User: An isoleucine on a strand of my target, a bacterial cupin domain-containing protein, lies beneath two helices of a 67-residue minibinder. Which substitutions suit this surface?

Target: MTRYVPTDAQQWHPIDVRGVPMQACRLWEGDHNVESGLYRMPQGLTIPRHHHACWCQVFVVQGAMQVQAHGEDPHIIDAGSYYFVEPGDTHTETALEDTLLLVICEEDRPPFRRPPLPSQPLPSHPDP

Starting binder: SDAIVAEIFKKNSKKDLIVLGKQARRKSKTPPSSAQRRRFRTMYELAIAEMKSNPEYTGADIEDVQN

Modelled complex:
């Protein structure tokens, strides 16, 4: 059935993200070790260079971040923006403003990781 | 605050700050709201100010971000 989590029903907890404290609100835990949550990054907060064992989807609800994958150009990711983090991608995130994120990710639990799709004839960069 | 953004921008490499400055300038002109456009205008101005205060940046670098 429909589950509602309106703003006045959201429960915020301190969490530690890669040694960095912030507030999180758990929204949903589903099948296949998928979960979603809200995260608040106060302006200036930096999550240092890190990677994820599994995929992660991020949508910026409010604010803006500077996000930079290792060896690549940085990107300003503001409200309404989305980015996808492949497993193993190394990056940093810094809040340029007070920032609210929706994060949907696979838990770091291997049993439901899908095998790669067959190769497709799509353009790709020479070095991942 | 503006001071926090300025400190963040100071920590970027020359190449990275040029990229960020261009992005902030683009976002300062794009909807959705006048408040958001003003915030990105401010971020653009802070990037330009950092470039002007740091002798590693040339006038050509600054013009690249402004255009």
């Amino acid at each position: 059935m429909t589950r509602y989590v309106p703003t006045d029903a959201q429960q915020w907890h301190p969490i530690d993200v890669r040694g960095v404290p912030m507030q999180a609100c758990r929204l949903w835990e589903g099948d296949h070790n998928v979960e979603s949550g809200l995260y608040r990054m106060p302006q200036g907060l930096t999550i240092p260079r890190h990677h994820h064992a599994c995929w992660c989807q991020v949508f910026v609800v409010q604010g803006a971040m500077q996000v930079q994958a290792h060896g690549e150009d940085p990107h300003i990711i503001d409200a309404g923006s989305y980015y996808f983090v492949e497993p193993g991608d190394t990056h940093t995130e810094t809040a340029l403003e007070d920032t609210l994120l929706l994060v949907i990710c696979e838990e770091d639990r291997p049993p439901f990781r899908r095998p790669p799709l067959p190769s497709q004839p799509l353009p790709s960069h020479p070095d991942p | 605050s503006d001071a926090i953004v300025a400190e963040i921008f100071k920590k970027n490499s020359k190449k990275d700050l040029i990229v960020l400055g261009k992005q902030a300038r683009r976002k300062s002109k794009t909807p959705p709201s006048s408040a958001q456009r003003r915030r990105f205008r401010t971020m653009y101005e802070l990037a330009i100010a950092e470039m002007k205060s740091n002798p590693e940046y040339t006038g050509a670098d600054i013009e690249d971000v402004q255009n």

Expert: That is target Ile76, which meets binder Leu20, Gln23, Lys27 and Phe40. All structures and outcomes here come from computation, not measurement. Each variant is compared with the parent sequence, meaning the best design so far.

User: So if I introduce p.Leu20Gln, does binding go down?

Expert: Yes, predicted binding drops sharply. Leu20, on the binder's second helix, rests against target Gln66, Pro74 and Ile76. Glutamine leaves no reliable binding arrangement, perhaps because its amide suits this largely nonpolar patch poorly.

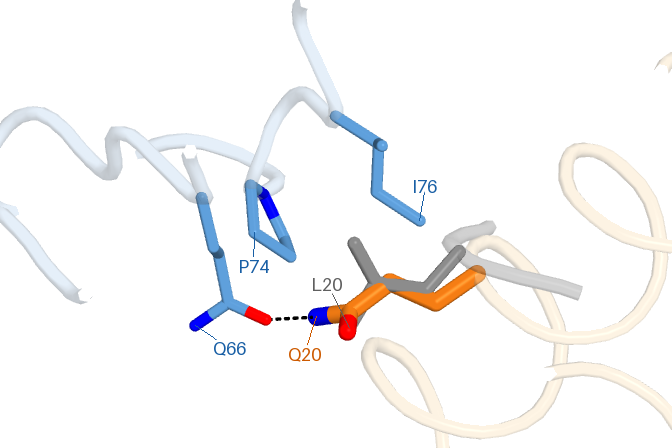
The p.Leu20Gln substitution, with the old side chain gray, the new one orange, and target Gln66, Pro74 and Ile76 blue. Each close-up shows one of several predicted models, with close polar atoms joined by dashes; the text counts only contacts that most of the models share.

User: If we swap in p.Leu20Asn, does the binder hold on any differently?

Expert: Yes, it is predicted to lose much of its hold, and its placement becomes uncertain. Asparagine is close to leucine in shape, which suggests that polarity is the problem.

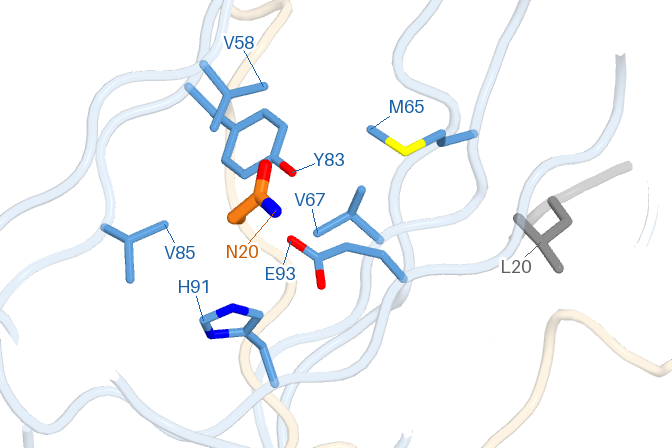
The p.Leu20Asn variant overlaid on the parent's pose, with target residues including Val58, Met65 and Val67.

User: After p.Leu20Ser, how well does it bind?

Expert: Probably far less well, with no dependable docking predicted. Small, polar serine presumably cannot cover the surface that leucine does.

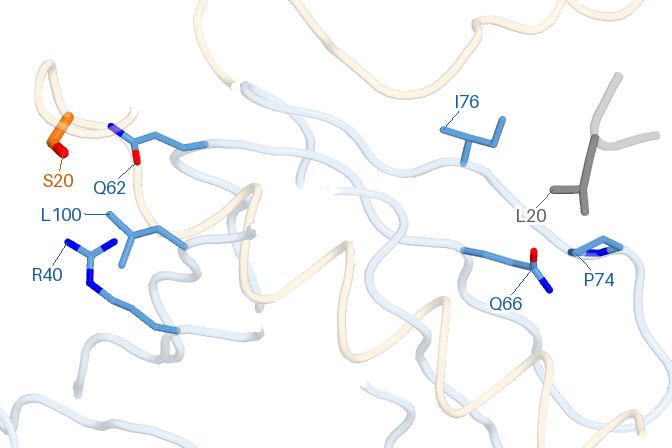
The p.Leu20Ser variant overlaid on the parent's pose, with target residues including Gln66, Pro74 and Ile76.

User: Does binding go down with p.Leu20Ile?

Expert: No, it is predicted to hold steady. Isoleucine, similarly sized and aliphatic, keeps the contacts with target Gln66, Pro74 and Ile76. Without a gain, the parent sequence retains Leu20.

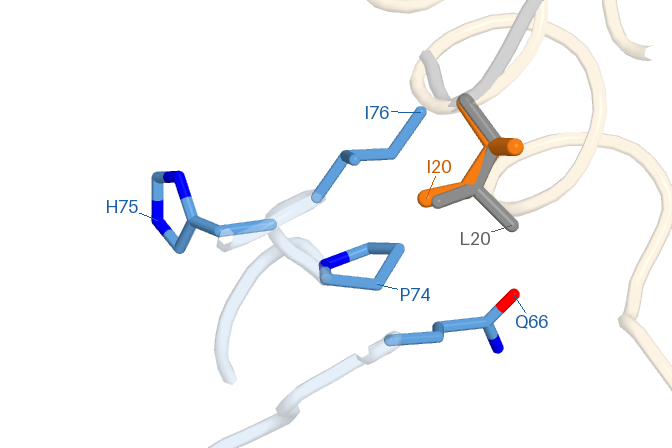
The p.Leu20Ile substitution with target Gln66, Pro74, His75 and Ile76.

User: Does p.Ile4Gln change the hold?

Expert: Yes, the modelled hold is better. In the first helix, Ile4 simply leans on target Gln43. Glutamine keeps that contact and adds a hydrogen bond to the same residue's backbone, which plausibly explains the gain. Gln4 joins the parent sequence.

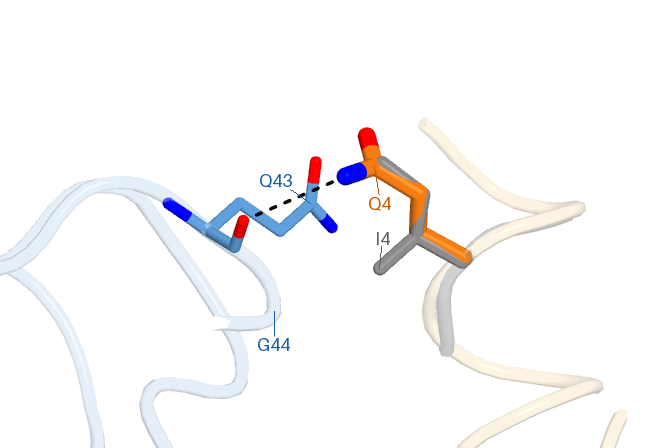
The p.Ile4Gln substitution with target Gln43 and Gly44.

User: How well does it bind after p.Asn12His?

Expert: Much less well, by prediction. Asn12, in a binder loop, hydrogen-bonds to target Gln66, whereas the histidine variant cannot be placed reliably. The larger ring may not fit the geometry of that bond.

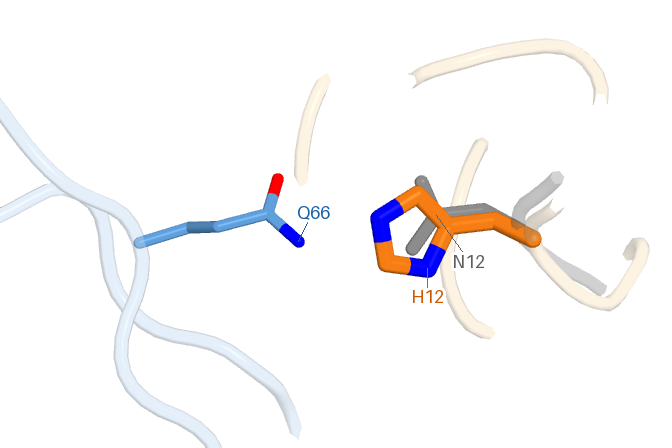
The p.Asn12His substitution with target Gln66.

User: If I introduce p.Gln36Lys, does binding go down?

Expert: Yes, computed binding drops. Gln36, in the third helix, only grazes target Ala79. Lysine forms a salt bridge with target Asp78 and a hydrogen bond to the Ala79 backbone, but binder Lys27 loses its packing against Asp78. The two lysines may be competing for one partner.

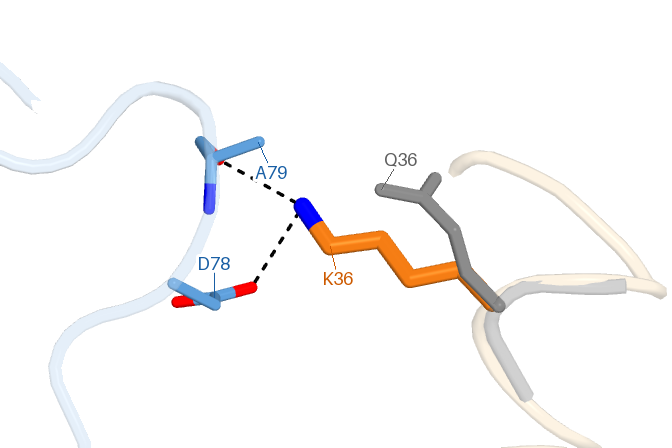
The p.Gln36Lys substitution with target Asp78 and Ala79.

User: With p.Ile8Gln swapped in, is the hold any different?

Expert: Yes, it is expected to weaken. Ile8, in the first helix, lies against target Thr94 and Leu96. Glutamine keeps Thr94 and reaches target Gln66 but leaves Leu96, so the cost is probably lost hydrophobic contact.

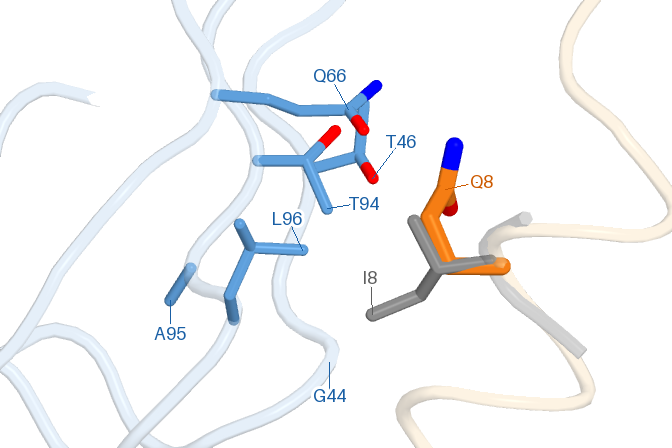
The p.Ile8Gln substitution with target residues including Gln66, Thr94 and Leu96.

User: After p.Ala24Gly, how well does it bind?

Expert: Probably far less well, and the predicted complex is unreliable. Ala24 only brushes target Ile76, so contacts alone hardly explain this. Glycine's flexibility may destabilize the second helix.

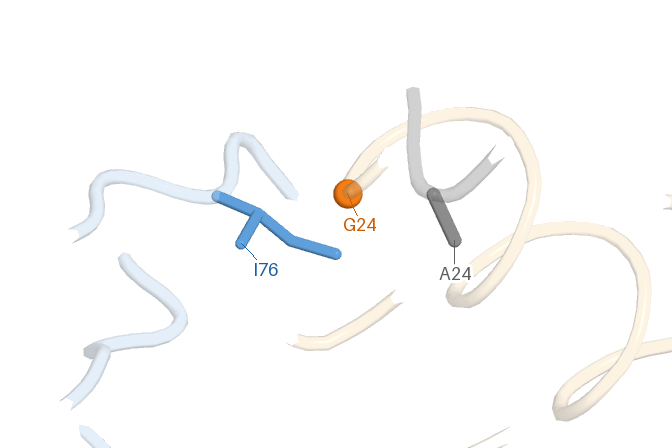
The p.Ala24Gly substitution with target Ile76.

User: Does p.Phe40Asn lower binding?

Expert: Yes, predicted binding falls steeply. Phe40, on the third helix, spreads across target Ala64, Ile76 and Asp78. Asparagine yields no convincing complex, likely because a small amide cannot replace that broad nonpolar face.

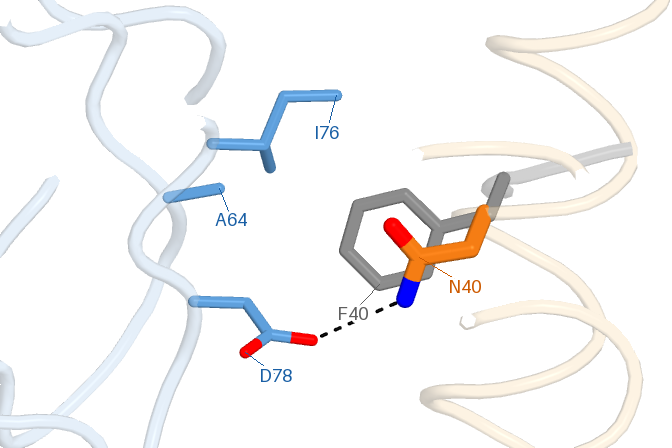
The p.Phe40Asn substitution with target Ala64, Ile76 and Asp78.

User: If we swap in p.Gln36Phe, does the hold change?

Expert: Yes, the modelled hold is far weaker. Glutamine's light touch on target Ala79 gives way to an uncertain placement. A bulky hydrophobic ring may be ill suited near acidic target Asp78 and Glu97.

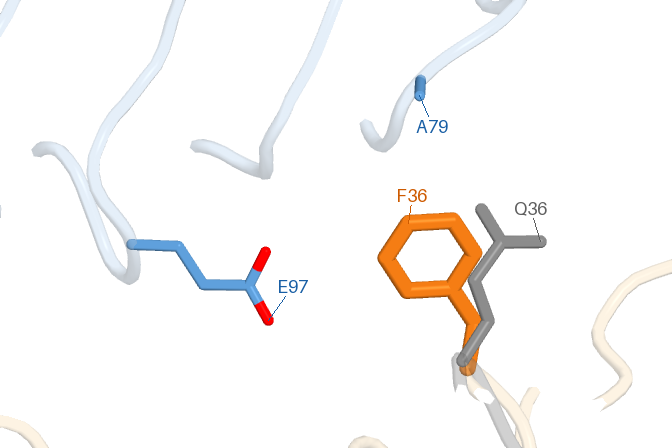
The p.Gln36Phe substitution with target Ala79 and Glu97.

User: How well does it bind after p.Ala24Trp?

Expert: Probably much less well, with no trustworthy arrangement predicted. Where alanine just fits beside target Ile76, tryptophan may crowd the interface or the binder's own helices.

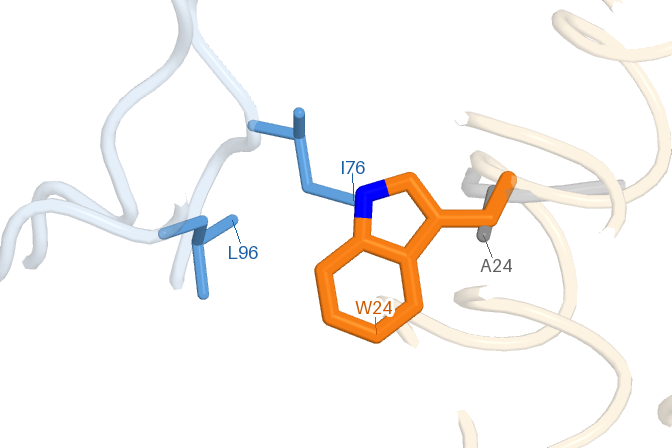
The p.Ala24Trp variant overlaid on the parent's pose, with target Ile76 and Leu96.

User: So if I introduce p.Asp16Glu, does binding go down?

Expert: Yes, computed binding drops heavily, and the docking becomes doubtful. Asp16, in the second helix, hydrogen-bonds to target Gln68 and sits against Pro74, near the like charge of target Asp73. Glutamate keeps the charge, so its extra length may spoil the fit.

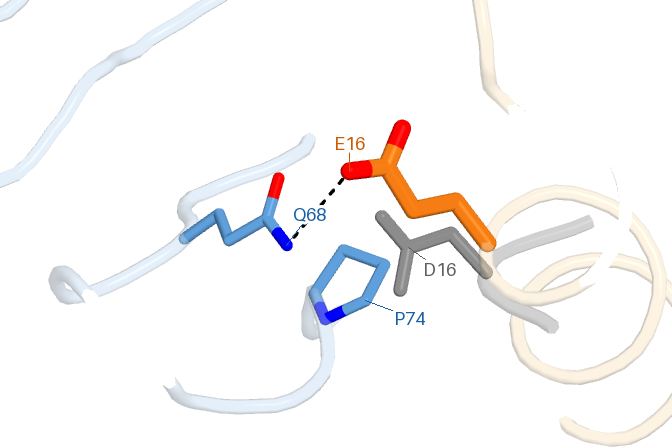
The p.Asp16Glu substitution with target Gln68 and Pro74.

User: Does the p.Leu20Phe variant hold on any differently?

Expert: Yes, it is predicted to hold far less well, without a settled position. Hydrophobicity alone seems insufficient: the space over target Gln66, Pro74 and Ile76 accepts leucine or isoleucine, but apparently not a larger ring.

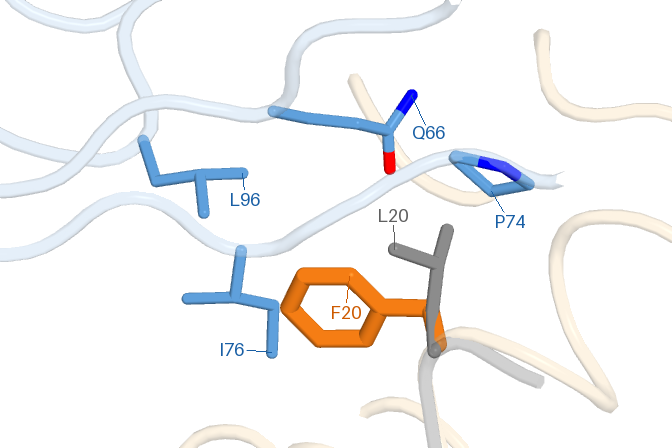
The p.Leu20Phe substitution with target Gln66, Pro74, Ile76 and Leu96.

User: After p.Asp16Phe, how well does it bind?

Expert: Far less well in the prediction, which offers no dependable complex. Phenylalanine removes any repulsion from target Asp73 but cannot hydrogen-bond to Gln68. Together with glutamate, it suggests a need for a short polar side chain.

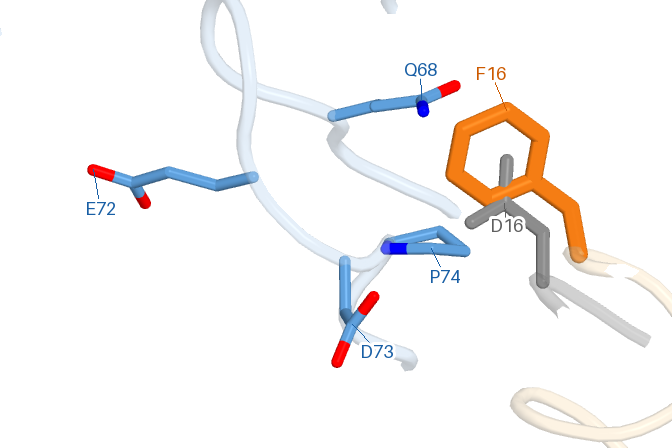
The p.Asp16Phe substitution with target Gln68, Glu72, Asp73 and Pro74.

User: Does binding go down with p.Ala24Met?

Expert: Yes, it is expected to drop. Methionine makes fuller contact with target Ile76 than alanine does, but the hydrogen bond from binder Asn12 to target Gln66 disappears. The added bulk may shift the binder.

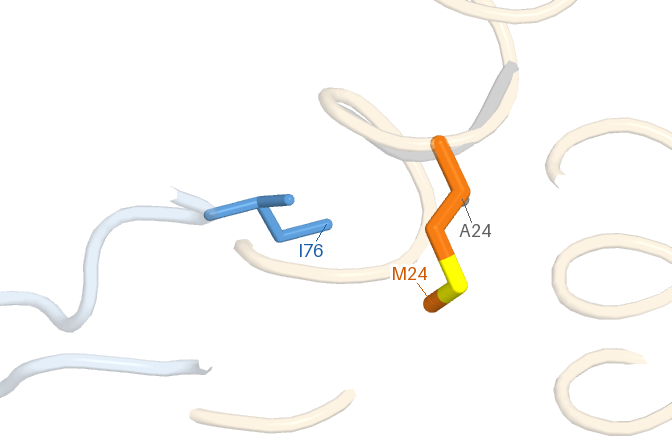
The p.Ala24Met substitution with target Ile76.

User: If we swap in p.Pro31Leu, is the hold any different?

Expert: Yes, the predicted hold is far better. Pro31, in the loop between the second and third helices, has no consistent target contact, and leucine only skims target Asp78. The contacts do not explain the gain, though removing proline might let the loop settle differently. Leu31 joins Gln4 in the parent sequence.

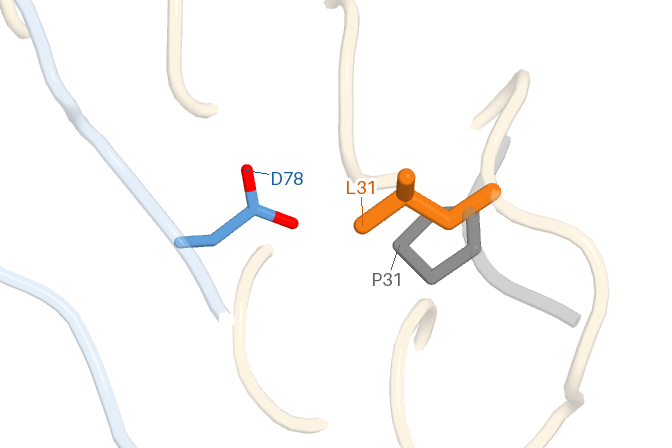
The p.Pro31Leu substitution with target Asp78.

User: After p.Gln36Arg, how well does it bind?

Expert: Better, according to the prediction. In this parent sequence Gln36 makes no lasting target contact, while arginine forms a salt bridge with target Glu97, so Arg36 is kept. Reaching Glu97 may avoid the competition for Asp78 suggested by lysine. However, the lysine variant lacks Leu31, so the comparison is imperfect.

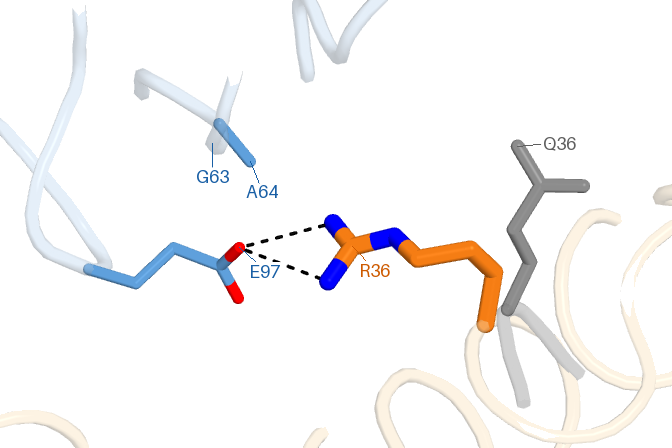
The p.Gln36Arg substitution with target Gly63, Ala64 and Glu97.

User: Which design comes out best overall?

Expert: It is p.Ile4Gln + p.Pro31Leu + p.Gln36Arg, which has a confidently modelled interface and is predicted to bind far better than the starting binder.

Final binder: SDAQVAEIFKKNSKKDLIVLGKQARRKSKTLPSSARRRRFRTMYELAIAEMKSNPEYTGADIEDVQN

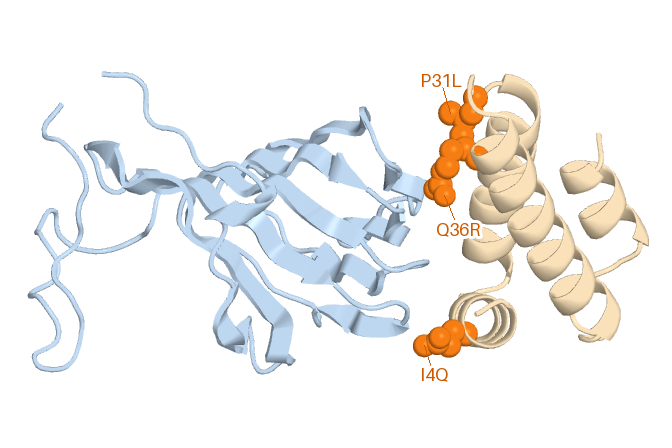
The whole complex, with the target pale blue, the binder pale orange, and binder Gln4, Leu31 and Arg36 as orange spheres.

User: What does this target want from a binder?

Expert: The predictions favor a closely fitted nonpolar center over target Pro74 and Ile76, with leucine or isoleucine at binder position 20, phenylalanine at 40 and alanine at 24. Binder Ile8 adds hydrophobic contact with target Leu96.

Around that center, they favor polar side chains of suitable reach: binder Gln4, Asn12 and Asp16 hydrogen-bonding to target Gln43, Gln66 and Gln68 respectively, and binder Arg36 pairing with target Glu97. They also prefer leucine to proline at binder position 31, for reasons that remain unclear.

In the binder, they disfavor polar replacements at 8, 20 and 40, an aromatic ring at 12, 16, 20 or 36, a longer acid at 16, and glycine or added bulk at 24. They also disfavor new contacts that come at the expense of existing ones, as with Lys36 and Met24.